# Reading a nanobody interface with a glutaredoxin-like protein

The target is a glutaredoxin-like protein from Nakaseomyces, possibly one domain of it.

Target sequence: MRSCLPRRLIQTATTGVSKGGVKLTLFSKPQCGLCEEAKEIIEDVLESDAIPKHNISMNIVNINQLNNKKWWDLYCFDIPVLHIEKDNDKESLFKMMHRIDEDVLVDKIQTYLK

Starting nanobody: QVQLQESGGGLVQAGGSLRLSCAASGRTFGLDLMGWFRQAPGKEREFVAAVEISDGITYYADSVKGRFTISRDNAKNTVFLQMNSLKPEDTAVYYCAGRDDGYDESYSGPRTYWGKGTQVTVSS

The predicted pose of the binder on its target:
């Protein structure tokens, strides 16, 4: 039985993060006005000249999904919640809740990328 | 501008029942979720139950599922927590919470509201 996995897929991702990056996680739900506002603010920040276009990841968690009950129980009355973390630093967690202050978000990302 | 007023707390023997009420007043038209949290002395606040205001979908913490029932009145500005088969572990201050959907862009105030709490004490 031959392997179906091409060797090129095993090669290192040459776009790997050499200096560590910043991970953004937005906890949200459908039909949430503040969540929509937060997404727009975050997108505007990530598209601005103040923020580099690499070394930043963004993930959106829908707390209404059944596999996200842990996050529902924590954040159901606080959404949107934004986690900002440095890669490889579990103690770096910074939270913003309800409304996302654009200036604070820019400052935290810039600080974490230094 | 939403005020939440809890009532119905008290002292009850284990195995007994209590019914909590929470009335919302003020700018309530944007509320999309109401529910209950509880906090025992020396512990973190924990989720208990919630109900979506428009469609009535309910949510429960695992520790209360099957014993507690959340409901709402026809006007959708009062929620109730029926607590049956109470245990000493249910002893806590119970807080009502309300969540605004965030679509009224003319409103810049808080989007999460809390009541002052009502004490529930379950004796062994």
């Amino acid at each position: 039985m031959r392997s179906c996995l091409p060797r090129r897929l095993i090669q290192t991702a040459t776009t790997g993060v050499s200096k560590g990056g910043v991970k953004l996680t937005l906890f949200s739900k459908p039909q949430c006005g503040l969540c929509e506002e937060a997404k727009e603010i975050i997108e505007d920040v990530l598209e601005s000249d103040a923020i580099p276009k690499h070394n930043i990841s963004m993930n959106i968690v829908n707390i209404n999904q059944l596999n996200n009950k842990k996050w529902w129980d924590l954040y159901c009355f606080d959404i949107p919640v934004l986690h900002i973390e440095k890669d490889n630093d579990k103690e770096s967690l910074f939270k913003m809740m309800h409304r996302i202050d654009e200036d604070v978000l820019v400052d935290k990302i810039q600080t974490y990328l230094k | 501008q939403v005020q939440l007023q809890e009532s119905g707390g008290g002292l009850v023997q284990a195995g007994g029942s209590l019914r909590l009420s929470c009335a919302a007043s003020g700018r309530t038209f944007g509320l999309d979720l109401m529910g209950w949290f509880r906090q025992a002395p020396g512990k973190e606040r924990e989720f208990v139950a919630a109900v979506e205001i428009s469609d009535g979908i309910t949510y429960y913490a695992d520790s209360v599922k099957g014993r507690f029932t959340i409901s709402r009145d026809n006007a959708k500005n009062t929620v109730f927590l029926q607590m049956n088969s109470l245990k000493p572990e249910d002893t806590a201050v119970y807080y009502c919470a309300g969540r605004d959907d965030g679509y009224d862009e003319s409103y810049s105030g808080p989007r999460t509201y809390w009541g002052k709490g009502t004490q529930v004490t379950v004796s062994s």

The site combines helical target residues, including G33, L34, W72 and D73, with loop residues such as K29, C76, F77, I79, H98 and R99. Numbering runs sequentially along each chain rather than following an antibody scheme, and all replacements are in the binder.

Every structure and outcome here comes from computer prediction and an assessment of the modelled interface, with nothing measured. Each variant is built on the current lead, initially the starting nanobody, and compared with it.

## CDR3 and the contacts around target W72

The first variant is R99G+R111Y. Binder R99 lies against target K29, F77 and I79 and hydrogen-bonds to the C76 backbone, while binder R111 rests on target L34, near target R99. It ranks far lower, and no reliable binding mode emerges. Both arginines sit near positive charges, but any relief from removing them is apparently outweighed by lost packing or poor fit.

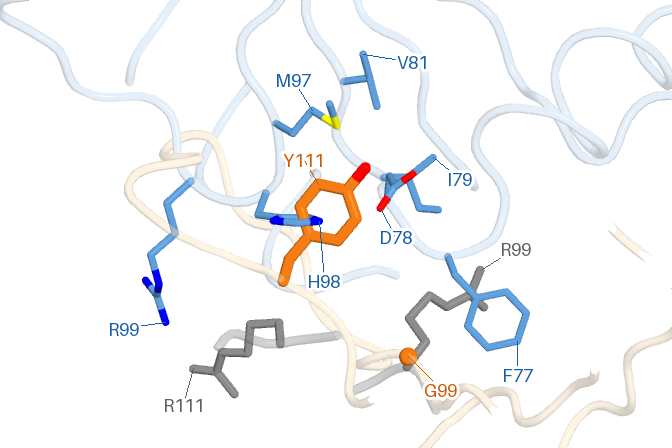
R99G+R111Y overlaid on the earlier pose near target F77, I79 and H98, with old side chains gray, new ones orange and target residues blue. Here and below, any dashes link polar atoms that lie close in one sampled model; a bond that most other predictions lack is treated as absent in the text.

Next comes Y59L+Y103V. Binder Y59 in CDR2 leans on target W72, and binder Y103 covers target Q31, C32, G33 and E36, hydrogen-bonding to E36 and the C32 backbone. The pair ranks far lower, with the nanobody's placement uncertain. Losing aromatic surface at both places may be too costly, though neither replacement can be singled out.

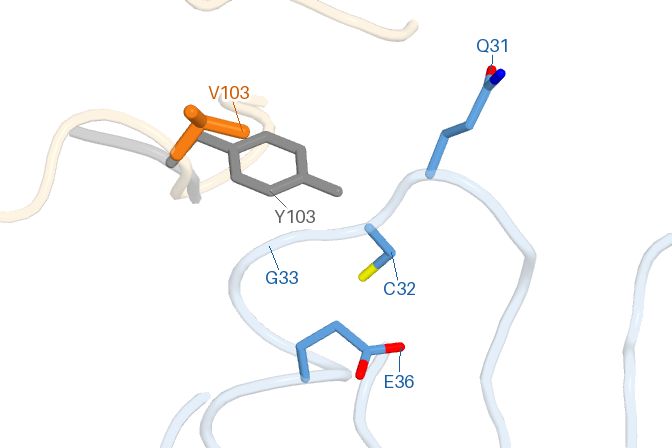
Y103V beside target Q31, C32, G33 and E36.

In L33F+S108Q, binder L33 in CDR1 starts against target W72 and F77, whereas binder S108 only grazes target R99. This variant ranks lower. The phenylalanine keeps the leucine's partners and reaches target K29, and the glutamine remains peripheral. Binder R99 loses its contact with target K29 and trades its C76 backbone bond for bonds to F77 and I79, suggesting that the ring nudges it aside.

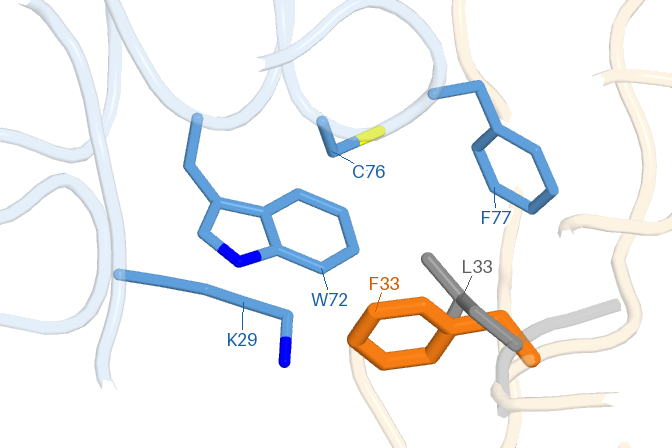
L33F among target K29, W72, C76 and F77.

G35D+Y59L changes binder G35, which just brushes target F77, along with the tyrosine against target W72. The result ranks far lower and cannot be placed with confidence. A carboxylate beside a hydrophobic ring is plausibly unfavorable, but Y59L, common to this variant and the earlier pair, could also be responsible.

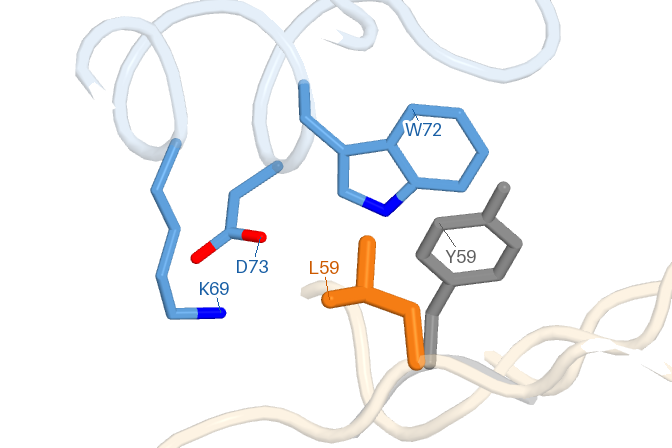
Y59L overlaid on the earlier pose near target K69, W72 and D73.

L33F alone again replaces the leucine touching target W72 and F77. It ranks lower, so S108Q is not needed for a decline. The ring again reaches target K29, while binder R99 leaves K29 and moves its backbone bond from C76 to I79. Leucine's size and shape seem to suit this spot better.

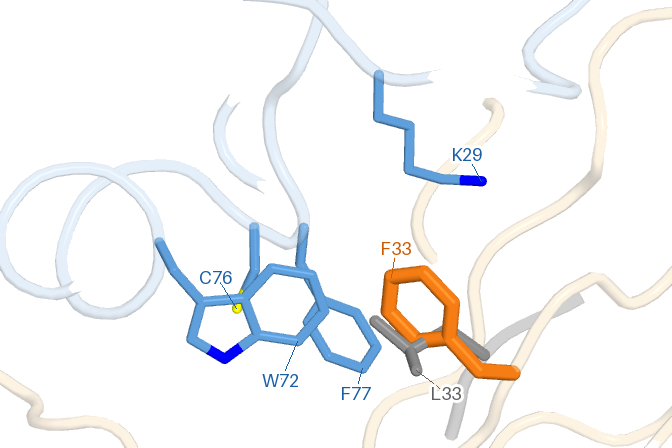
L33F on its own, with target K29, W72, C76 and F77.

## The target's Q31 to E36 stretch and the surroundings of F77

Y103N shortens the binder tyrosine that spans target Q31, C32, G33 and E36. It ranks higher and becomes the current lead. The asparagine makes only slight contact with target G33, and binder T112 gains a hydrogen bond to target D78. Several contacts disappear, including binder L33 with target W72 and the backbone bond from binder D101 to target G33. The contacts alone do not explain the gain; perhaps a small polar residue lets CDR3 settle more easily.

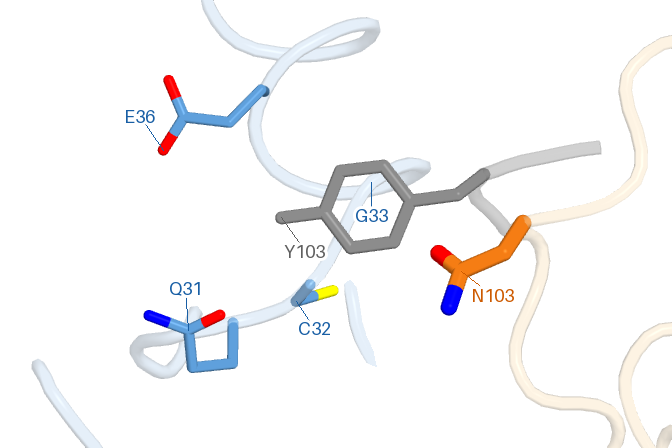
Y103N beside target Q31, C32, G33 and E36.

L33F+G35L enlarges two binder residues at target F77, the leucine lying against it and the glycine skimming it. This combination ranks far lower and yields no dependable complex. L33F alone cost less in the earlier background, so added bulk at position 35 is a reasonable suspect.

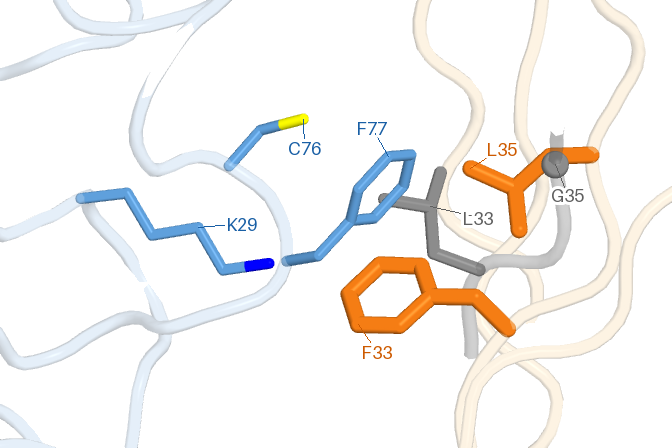
L33F+G35L near target K29, C76 and F77.

R111Y is now tested alone. In the current lead, binder R111 contacts target L34 and H98 and hydrogen-bonds to the I79 backbone. The variant ranks far lower, with no trustworthy docking. A broad, rigid ring probably cannot fit where the flexible arginine does.

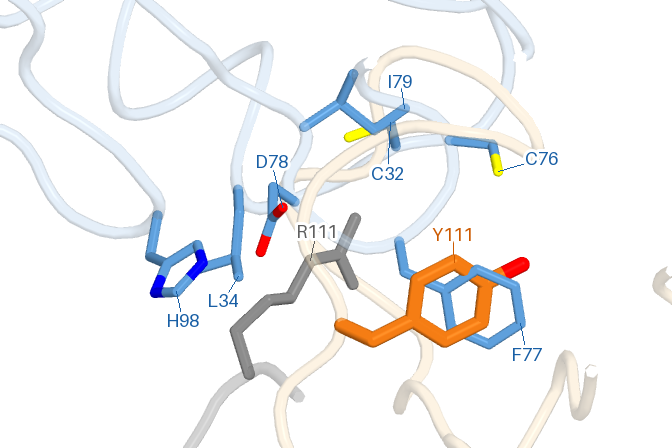
R111Y overlaid on the earlier pose near target L34, I79 and H98.

## CDR3 facing target L34, H98 and R99

G102R puts a long, charged side chain on a binder residue that only brushes target L34. A lower rank follows. The arginine makes marginal contact with target L34 and R99, and binder R111 loses its bond to the target I79 backbone. Extra positive charge near target R99, or lost glycine flexibility, could account for this.

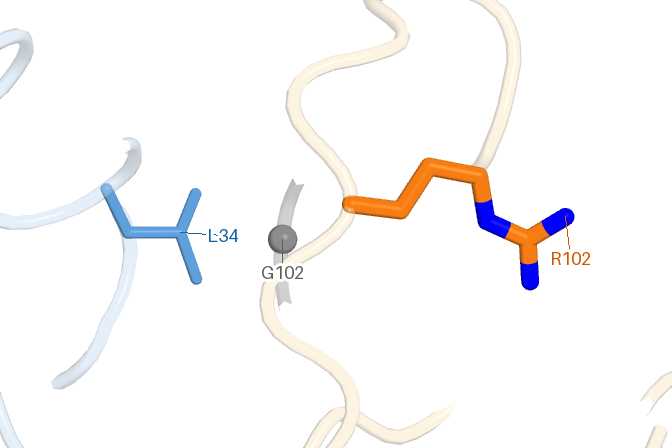
G102R next to target L34.

G109P replaces a binder glycine whose backbone hydrogen-bonds to target R99. This one ranks far lower. The proline has no steady partner on the target, and binder R111 loses its hold on target I79 and H98. Proline lacks an amide hydrogen and restricts backbone angles, so it likely disrupts the local loop geometry.

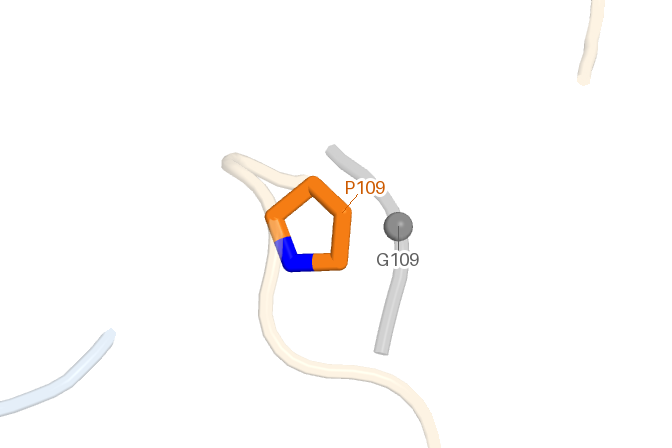
G109P, with no target residue close enough to be drawn.

S106E+R111H pairs a change at binder S106, which has no consistent target contact, with one at the arginine touching target L34, I79 and H98. Together they rank lower. The glutamate finds no partner, while the histidine keeps L34 and H98 and hydrogen-bonds to target R99 instead of I79. Binder N103 gains a bond to the target G33 backbone, but binder T112 loses target D78. These mixed changes offer no clear cause.

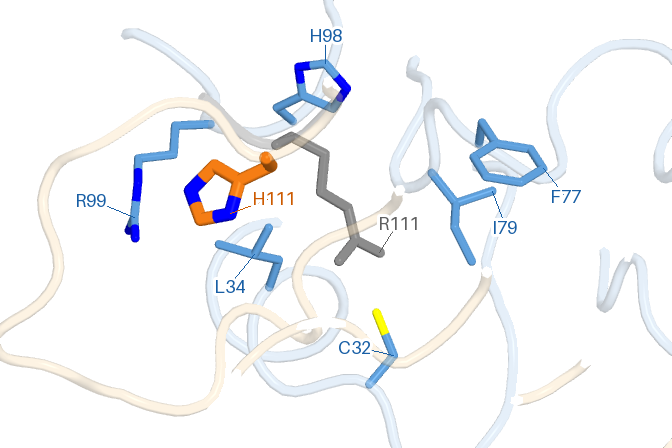
R111H among target L34, I79, H98 and R99.

## The pocket for target F77 and its flanks

G35T+A97V adds branched side chains where binder G35 grazes target F77 and binder A97 sits against it. The variant ranks far lower, and its orientation on the target is unresolved. These small residues probably leave a hollow for the ring that larger ones fill.

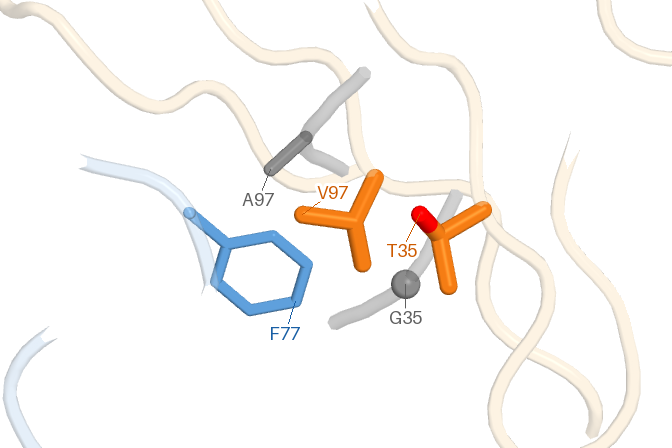
G35T+A97V around target F77.

G35W+G98L replaces two binder glycines, each in light contact with target F77. It also ranks far lower, without a credible binding mode. Crowding is the likely reason, although altered nanobody folding could contribute.

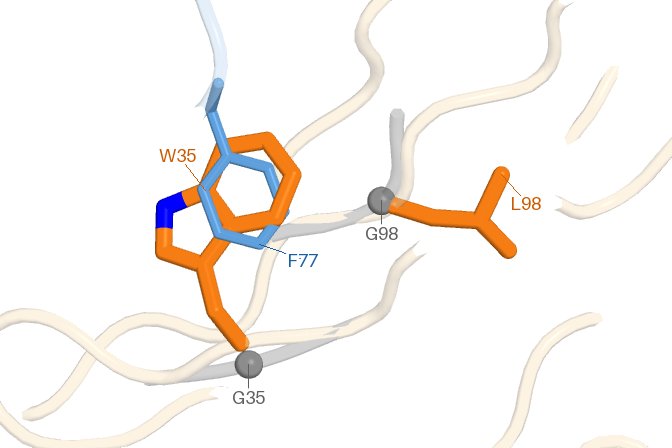
G35W+G98L overlaid on the earlier pose around target F77.

R99Y removes the binder arginine that touches target F77, bonds to the C76 backbone and lies near the like charge of K29. The ranking comes out lower. Tyrosine contacts target F77 and I79 and bonds to the I79 backbone, and binder D101 forms a salt bridge with target K29. However, binder R111 loses target I79 and H98, and binder T112 loses target D78. The local gains seem to come at the expense of the rest of CDR3.

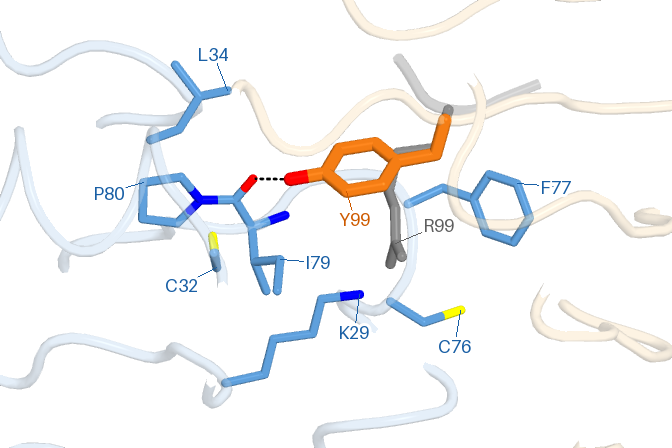
R99Y among target K29, C76, F77 and I79.

D100N+R111P neutralizes binder D100, which has no stable target contact, and replaces the arginine at target L34, I79 and H98. This variant ranks higher and takes over as the current lead. Proline retains L34 and H98 without the I79 bond, and the asparagine lightly touches target L34. Binder R99 now contacts target I79, bonding to its backbone instead of C76, and binder L33 regains target W72, though the binder T112 bond to target D78 goes. A compact proline may steady the loop and remove charge from near target R99, but its contribution cannot be separated from that of D100N.

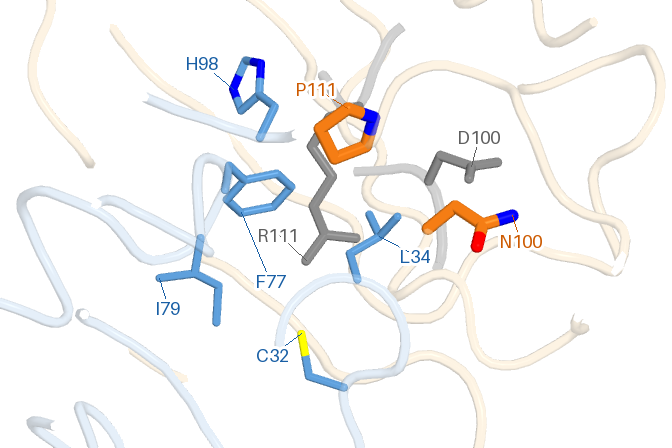
D100N+R111P near target L34, F77, I79 and H98.

L33P alters the binder leucine lying across target W72 and F77. It ranks far lower, leaving no well-defined complex. Proline probably lacks the reach to cover both rings and may distort CDR1.

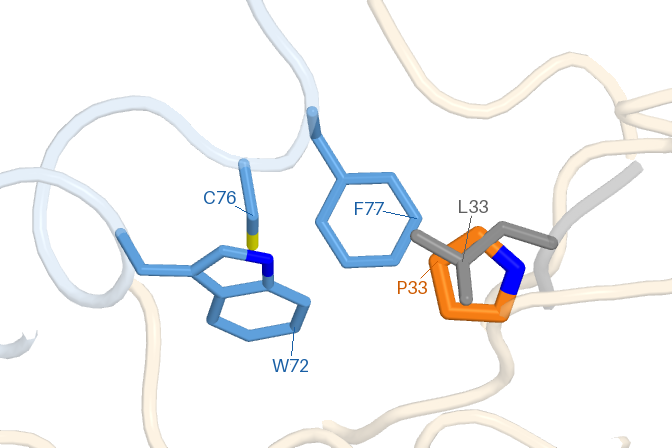
L33P near target W72, C76 and F77.

## The interface as a whole

The best design carries D100N+Y103N+R111P. It ranks far higher than the start and has a confidently predicted interface.

Final sequence: QVQLQESGGGLVQAGGSLRLSCAASGRTFGLDLMGWFRQAPGKEREFVAAVEISDGITYYADSVKGRFTISRDNAKNTVFLQMNSLKPEDTAVYYCAGRNDGNDESYSGPPTYWGKGTQVTVSS

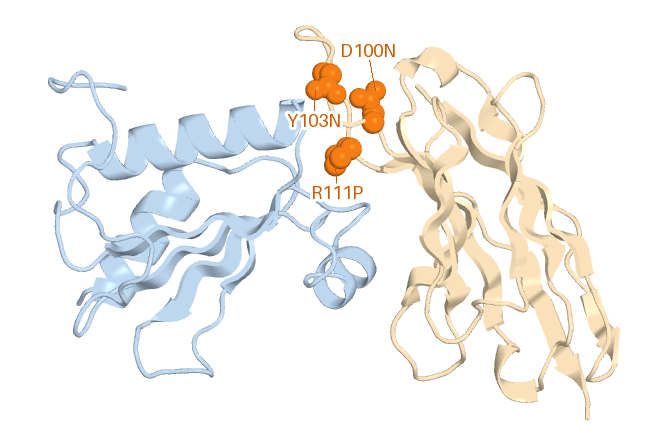
The final complex, with the target pale blue, the binder pale orange and side chains that differ from the start as orange spheres.

The predictions favor enclosing target F77 with binder L33, F37, A50, A97, R99 and T112. Leucine is preferred at binder position 33, and arginine over tyrosine at 99. Binder positions 35, 97 and 98 appear to need small residues, although they were only changed in pairs. Alongside, the aromatic binder residues Y59 and F47 cover target W72, D73 and C76.

In CDR3, the models favor a small polar residue at 103, where the final asparagine bonds to the target Q31 and G33 backbones. Binder D101 pairs with target K29, and binder G109 bonds to target R99. A compact proline at 111, tested together with N100, suits target L34 and H98.

The predictions argue against bulk around target F77, phenylalanine at binder 33, arginine at 102, tyrosine at 111, and proline at 33 or 109. Overall, they favor a close fit around the target's ring and an uncrowded CDR3 over simply adding contacts.